# Editing a minibinder against a sigma factor 70 region 4 protein

The target is the RNA polymerase sigma factor 70 region 4 type 2 domain-containing protein from Brevundimonas sp.

Target sequence: MTTPKSRPKRRRARSSADVLKAAILRLPTNLRDVFVLHRFGGLTYGEIGSHLGIAPDAAEAAFATALARLARTVRICEE

Starting binder sequence: MSYEEALDENLDIGRLILASFPELSEEEKDRKFDEFFAFLREKAADGSIEAIEEARKEFFRRLDREIRAAQQ

A model of the two together, with the target as the first chain:
């Protein structure tokens, strides 16, 4: 009986939630607010804009920037 | 992930979201956090992780609506 070799079988997730939370906390406040309100709070960019006093397009740009920074940070820590 | 780990994670997320509400004082944030905790336990009593996440989003959509109404 042989086990076929395939994709990586195991994820090293021992601190992935901690890594993500730390990365979110390190975001500049304006990026962090938009990210958490949209990704976790479920607010639209218009609602975020009204809440934070920025244009909806600015909220969308801030979310994209935050996401890119978080993705880079998580990727580095997983190496 | 266990239900309790998911609940704990969503509570941490809730604190992050509350920090993004500058209209609330620290005392008001603490009070809203207690309300959020009770809301999650009620809405996700069946142990579903998806129910926890949906309740989180519903709570904060309501909070945002309340704050916007108060600022009229």

All structures and changes in binding described here are computed by a model that evaluates predicted interfaces; none is measured.

## Design 1: p.Phe21Gln

Binder Phe21 lies in a loop and rests against target Leu37 and His51. With glutamine in its place, predicted affinity decreases sharply, and the starting binder remains the incumbent, the best design so far. The model finds no reliable binding arrangement, probably because a flexible, polar amide cannot replace the ring's hydrophobic packing.

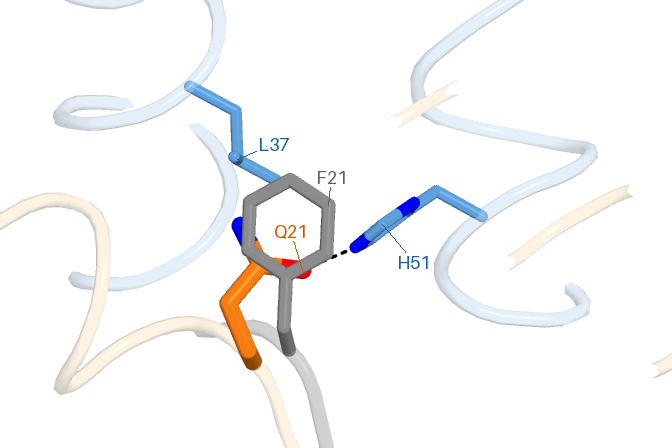
The p.Phe21Gln edit, with the old side chain in gray, the new one in orange, and target Leu37 and His51 in blue. The close-ups each come from a single predicted structure, whose polar contacts are dashed; the text goes by what most predictions agree on, which may be fewer bonds.

## Design 2: p.Arg68Glu

This edit reverses the charge of binder Arg68, which leans on target Ser50 from helix 3. The design is about level by the score, so the incumbent stays. The glutamate only grazes target Glu47 and Ser50. Binder Pro22 gains contact with target Leu52, while binder Ser20 loses its backbone hydrogen bond to target His51; these changes may offset each other.

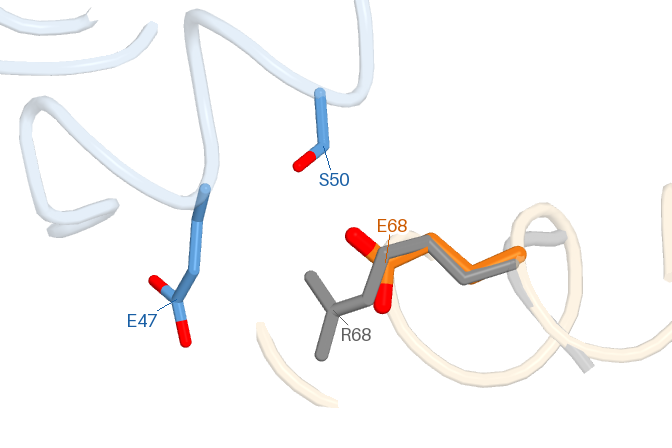
The p.Arg68Glu edit beside target Glu47 and Ser50.

## Design 3: p.Ile17Met and p.Glu23His

Binder Ile17, in helix 1, packs against target Phe40, and binder Glu23, in the following loop, brushes target His51. Predicted affinity is essentially unchanged, and neither edit is kept. The methionine spans target Val36, Leu37 and Phe40, while the histidine has no lasting partner. A flexible hydrophobic chain seems tolerated at position 17, though its wider reach brings no net benefit in this pair.

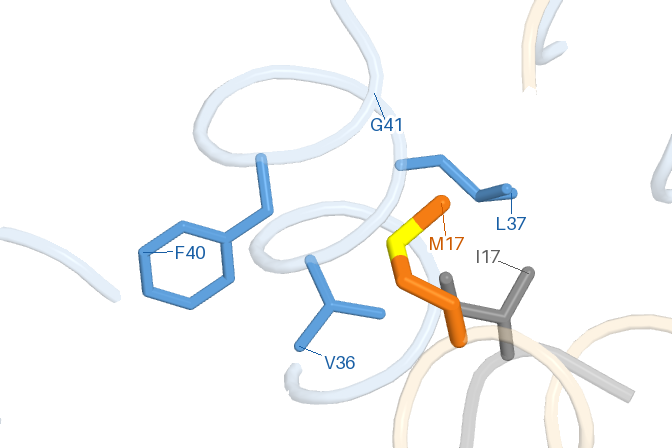
The p.Ile17Met edit with target Val36, Leu37, Phe40 and Gly41.

## Design 4: p.Asp12Gly, p.Ile17Ala, p.Phe21Tyr and p.Arg56Val

Binder Asp12, in helix 1, forms a salt bridge with target Lys21, and binder Phe21 covers target Leu37 and His51. Binder Ile17 and Arg56 both meet target Phe40, the arginine also hydrogen bonding to its backbone from helix 3. The design is far inferior by the score and is dropped. No dependable complex emerges. Lost packing and polar bonds are plausible causes, but no single edit can be blamed.

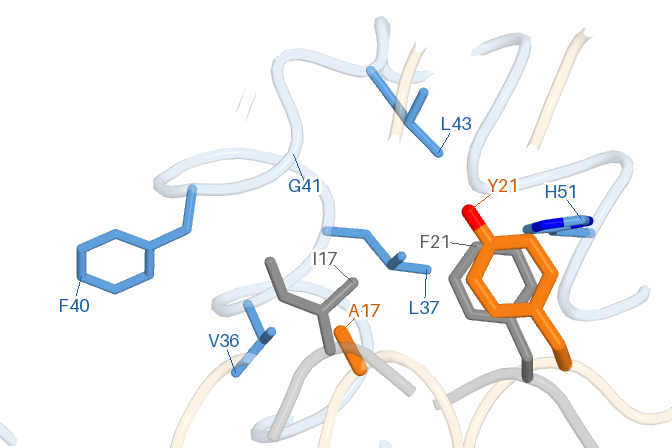
The p.Phe21Tyr and p.Ile17Ala edits near target Val36, Leu37, Phe40 and His51.

## Design 5: p.Asp12Tyr and p.Ser20Asp

Binder Asp12 pairs with target Lys21. Further along helix 1, binder Ser20 hydrogen bonds to target Asp33, packs against it and target Leu37, and makes a backbone hydrogen bond to target His51. Predicted affinity decreases, and the incumbent stands.

The tyrosine touches target Lys21 without a salt bridge. The new aspartate keeps the packing and backbone bond but sets a negative charge beside target Asp33, and binder Leu16 leaves target Leu25. Repulsion, the lost ion pair or both may be responsible.

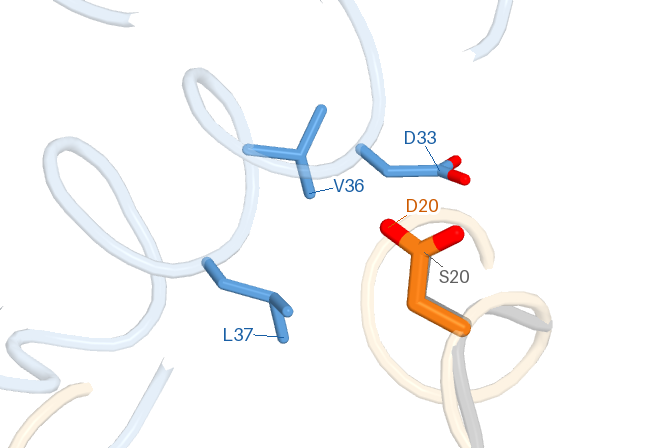
The p.Ser20Asp edit near target Asp33, Val36 and Leu37, with the old binder laid onto the new pose.

## Design 6: p.Asp12Trp and p.Ile17Trp

Tryptophans replace the helix 1 residues that pair with target Lys21 and pack against target Phe40. Predicted affinity decreases steeply, so both are discarded. The model cannot place the binder with confidence. The bulky rings may crowd the interface, although the salt bridge is removed too.

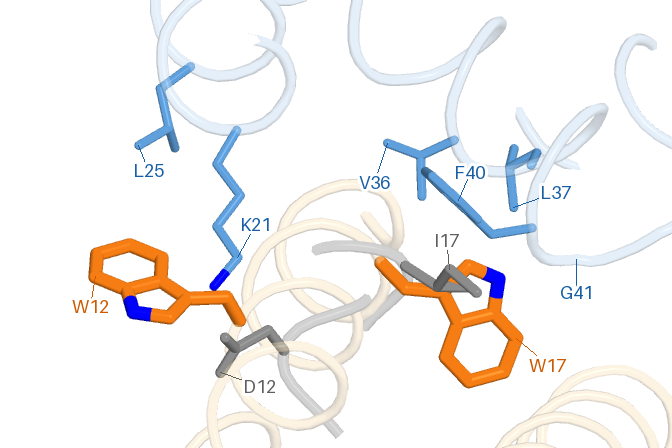
The p.Ile17Trp and p.Asp12Trp edits near target Lys21, Leu25, Leu37 and Phe40.

## Design 7: p.Ile67Asn

Binder Ile67, in helix 3, makes only glancing contact with target His51. The asparagine design is superior by the score and becomes the incumbent. Its contact with that histidine is still marginal, but binder Arg61 now meets target Gly42 and forms a salt bridge with target Glu47. The benefit may therefore be indirect, arising from how helix 3 settles on the target.

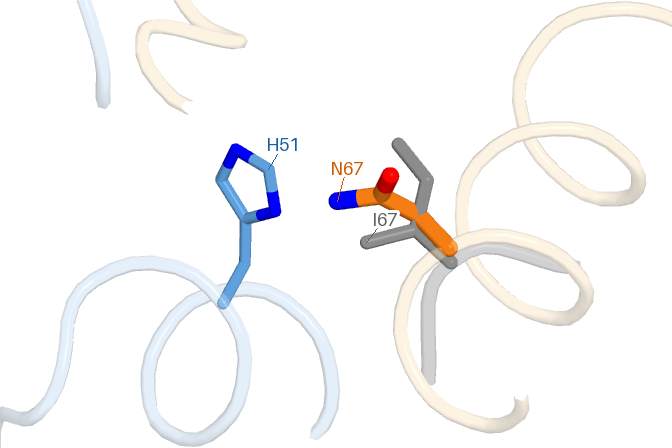
The p.Ile67Asn edit beside target His51.

## Design 8: p.Glu23Gly

The binder's loop residue Glu23 only skims target His51. With glycine here, predicted affinity decreases, and the edit is rejected. The glycine has no stable contact. Despite some new packing elsewhere, binder Ser20 loses its backbone bond to target His51, and binder Lys57 leaves target Gly41 and Gly42. Glycine's flexibility may unsettle the loop and shift the binder.

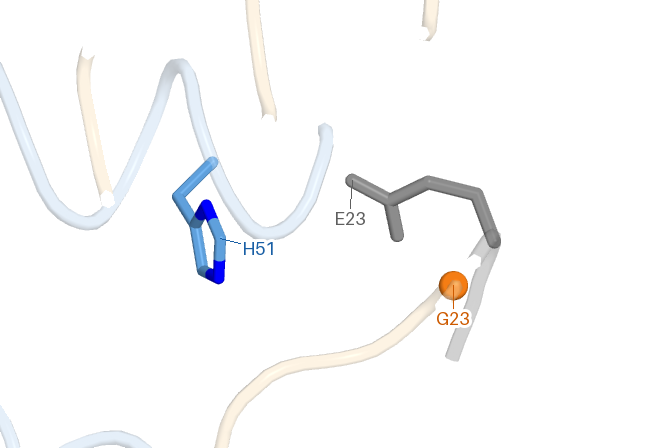
The p.Glu23Gly edit beside target His51.

## Design 9: p.Ile13Phe and p.Arg56Asp

Binder Ile13, in helix 1, and binder Arg56 both press on target Phe40. By the score this design is far inferior, and the incumbent stays. Its placement is uncertain. Aspartate cannot donate the arginine's hydrogen bond to the target backbone, and phenylalanine may be too bulky; either could explain the result.

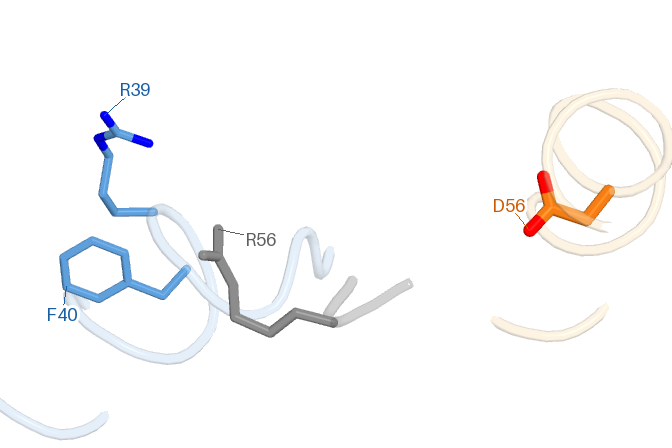
The p.Arg56Asp edit near target Arg39 and Phe40, with the variant laid onto the earlier design's pose.

## Design 10: p.Ile13Trp, p.Arg56Tyr, p.Asp64Leu and p.Asn67His

Binder Ile13 and Arg56 contact target Phe40. In helix 3, binder Asp64 packs against target Leu43 and hydrogen bonds to target His51, which binder Asn67 grazes. A large decrease in predicted affinity rules the set out. No trustworthy pose remains to inspect, but crowding by aromatic rings and lost hydrogen bonds are reasonable suspects.

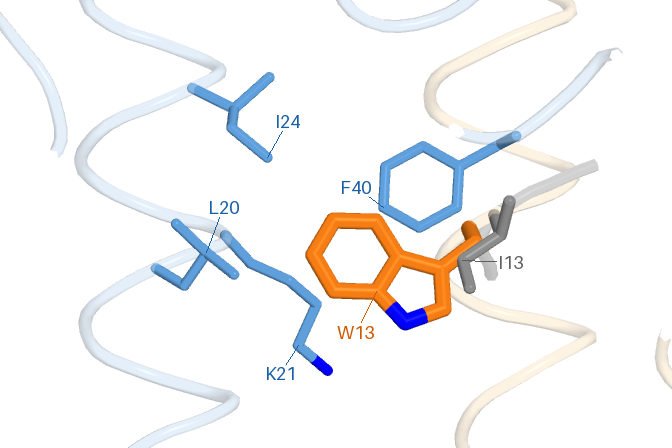
The p.Ile13Trp edit with target Leu20, Lys21, Ile24 and Phe40.

## Design 11: p.Phe21Val and p.Arg56Lys

Binder Phe21 lies against target Leu37 and His51, while binder Arg56 holds the backbone of target Phe40. The design is far inferior by the score and is set aside. The model settles on no convincing complex. The edits preserve hydrophobicity and positive charge, respectively, so shape probably matters at one or both sites.

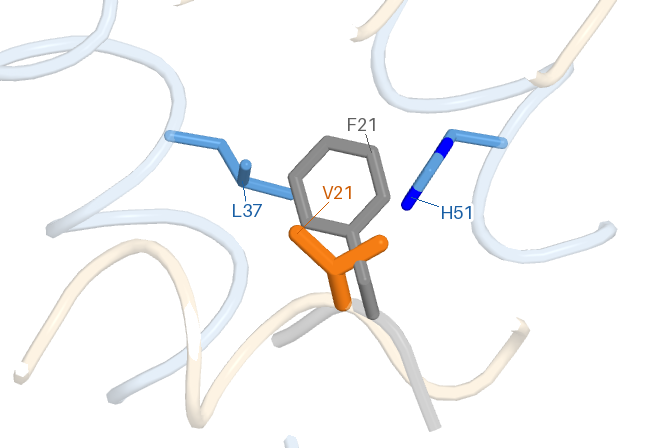
The p.Phe21Val edit with target Leu37 and His51.

## Design 12: p.Ile13Phe, p.Ile17Leu, p.Asp46Gly and p.Arg56Leu

Binder Ile13, Ile17 and Arg56 surround target Phe40, whereas the binder's loop residue Asp46 has no regular target partner. Predicted affinity decreases greatly, and no edit survives. The bound geometry is unresolved. Hydrophobic character alone seems insufficient around target Phe40, although the loop glycine could also contribute.

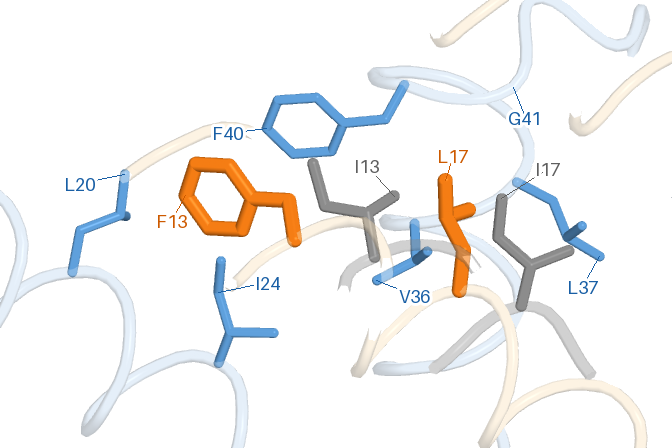
The p.Ile17Leu and p.Ile13Phe edits near target Ile24, Val36, Leu37 and Phe40.

## Design 13: p.Phe21Leu and p.Arg56Lys

Leucine replaces the binder ring that meets target Leu37 and His51, and lysine replaces the arginine at target Phe40. The result is far inferior by the score, leaving the incumbent in place. Again the binder cannot be positioned reliably. Leucine lacks a flat aromatic face and lysine lacks the guanidinium group, but the pairing hides which loss matters.

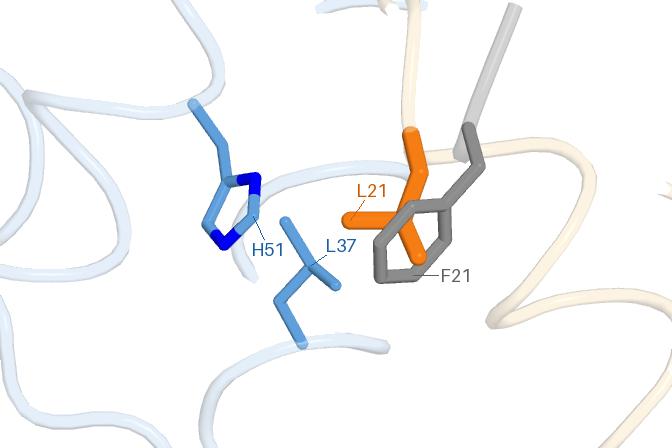
The p.Phe21Leu edit with target Leu37 and His51.

## Design 14: p.Glu23Asn and p.Ala38Glu

Binder Glu23 lightly touches target His51, and binder Ala38, in helix 2, has no persistent target contact. Predicted affinity holds about steady, and the edits are not adopted. Neither new residue engages the target consistently. This suggests that the glycine penalty in design 8 involves more than losing the glutamate.

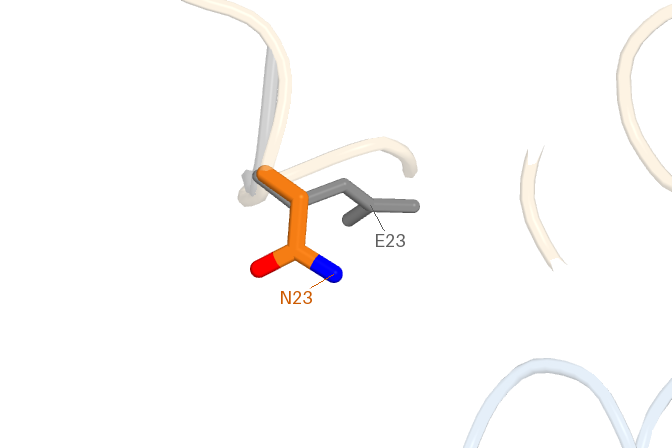
The p.Glu23Asn edit, with the old binder laid onto the new pose and no target residue close enough to draw.

## Design 15: p.Asp64Ser

Binder Asp64 rests on target Leu43 and hydrogen bonds to target His51. Predicted affinity increases, and Ser64 joins Asn67 in the new incumbent. Serine keeps the hydrogen bond, and binder Arg61 takes over the packing against target Leu43, though binder Phe21 loses contact with target Leu37. In the starting complex the aspartate lies near target Glu47, so relief of charge repulsion is a likely contributor.

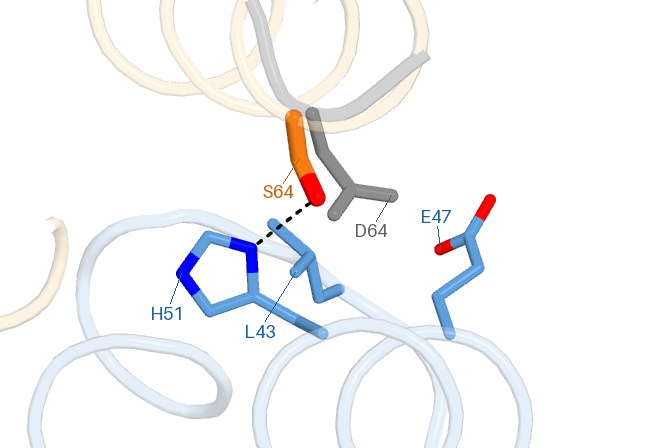
The p.Asp64Ser edit with target Leu43, Glu47 and His51.

## Design 16: p.Arg68Lys

Binder Arg68 packs against target Ser50. Lysine is inferior by the score, so arginine stays. The lysine touches the same residue, and the contacts do not explain the difference. Nor does charge alone, since glutamate is tolerated here in design 2.

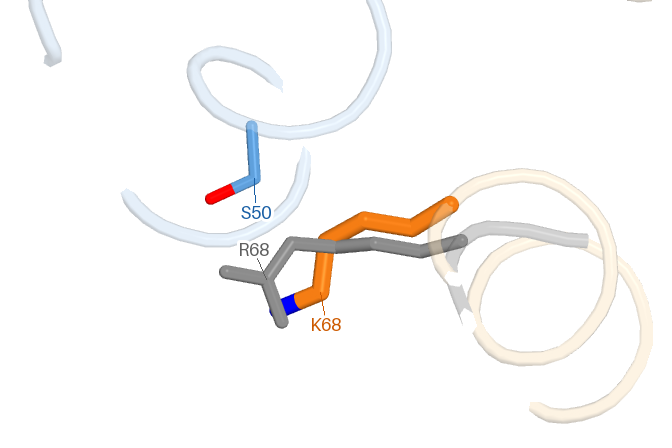
The p.Arg68Lys edit beside target Ser50.

## Design 17: p.Ser20Ala

Binder Ser20 sits against target Asp33 and Leu37, hydrogen bonding to the aspartate. Predicted affinity hardly moves, and the incumbent keeps its serine. Alanine loses that bond but preserves the packing and the backbone bond to target His51. A compact fit appears to matter more than the hydroxyl.

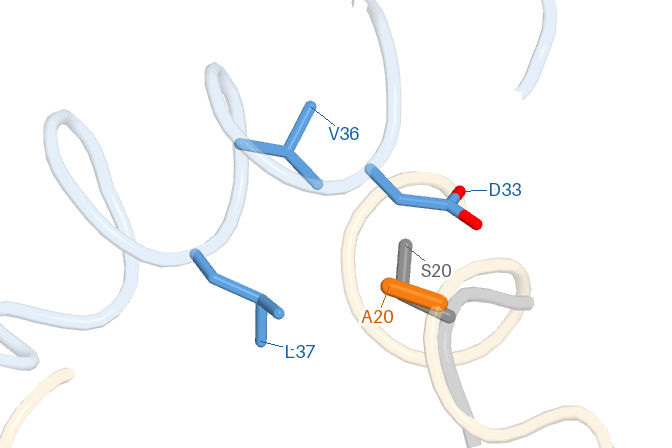
The p.Ser20Ala edit with target Asp33, Val36 and Leu37.

## Design 18: p.Met1Gln and p.Glu23Gln

The binder's terminal Met1 has no sustained target contact, and its Glu23 brushes target His51. The design is superior by the score, and both glutamines are carried forward. Their own contacts look much as before, while binder Arg68 gains packing against target His51. A neutral side chain of glutamate's length may suit the loop, but neither edit is tested alone.

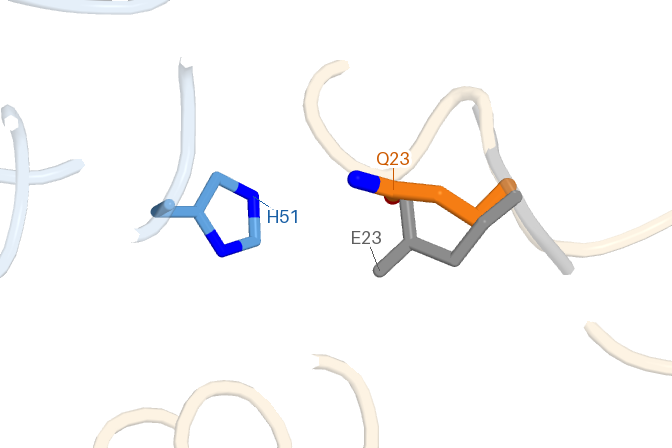
The p.Glu23Gln edit beside target His51.

## Design 19: p.Ala19Gly, p.Lys43Arg, p.Lys57Ile and p.Asn67Ile

Binder Ala19, in helix 1, grazes target Asp33, and binder Lys57, in helix 3, lies across target Gly41 and Gly42. Binder Lys43, in helix 2, makes no regular target contact, and by now neither does binder Asn67. Predicted affinity increases, and all four edits enter the incumbent.

Binder Ile57 contacts target Gly42, while the other edited sites remain peripheral. Binder Leu16, Phe21 and Pro22 gain packing against target Val36, Leu37 and Leu52, respectively, and binder Arg68 leaves target His51. Better hydrophobic seating may explain the gain, but no edit can be credited individually. The return of Ile67 suggests that asparagine is dispensable in this background.

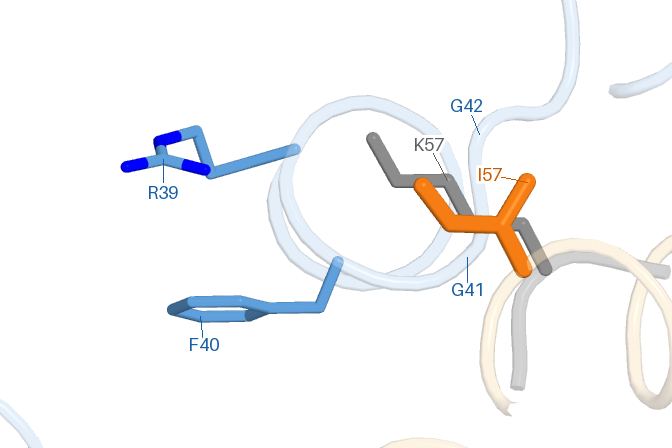
The p.Lys57Ile edit with target Arg39, Phe40, Gly41 and Gly42.

## What the target wants from a binder

Design 19 is the best overall, far superior to the start by the score and with a confidently predicted interface. It carries p.Met1Gln, p.Ala19Gly, p.Glu23Gln, p.Lys43Arg, p.Lys57Ile and p.Asp64Ser.

Final binder sequence: QSYEEALDENLDIGRLILGSFPQLSEEEKDRKFDEFFAFLRERAADGSIEAIEEARIEFFRRLSREIRAAQQ

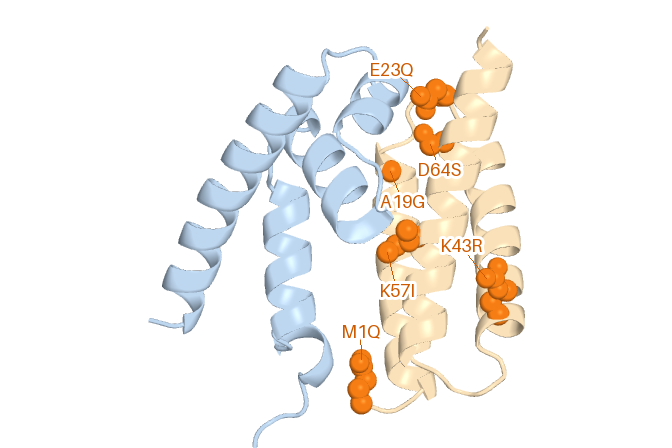
The final complex, with the target in pale blue, the binder in pale orange and side chains that differ from the start as orange spheres.

The predictions favor medium-sized hydrophobic side chains on helix 1, where binder Ile13, Leu16 and Ile17 together cover target Leu25, Val36 and Phe40. They also favor keeping binder Phe21 against target Leu37 and His51, and binder Arg56 bonded to the backbone of target Phe40. Every design replacing either is far inferior by the score, although Arg56 is never edited alone. Binder position 20 suits a small, uncharged residue such as serine or alanine.

Around this core, the predictions favor neutral polar partners for target His51: in the final model, binder Ser64 hydrogen bonds to it and binder Gln23 to its backbone. Binder Arg61 supplies a positive charge for target Glu47, while binder Pro22, Ile57 and Arg68 pack against target Leu52, Gly42 and Ser50, respectively.

Single edits argue against glutamine at binder position 21, glycine at 23 and lysine at 68. The predictions also disfavor acidic side chains facing target Glu47 or, less certainly, target Asp33. Large aromatic rings at binder positions 13 and 17 look risky as well, though that evidence comes only from combined edits.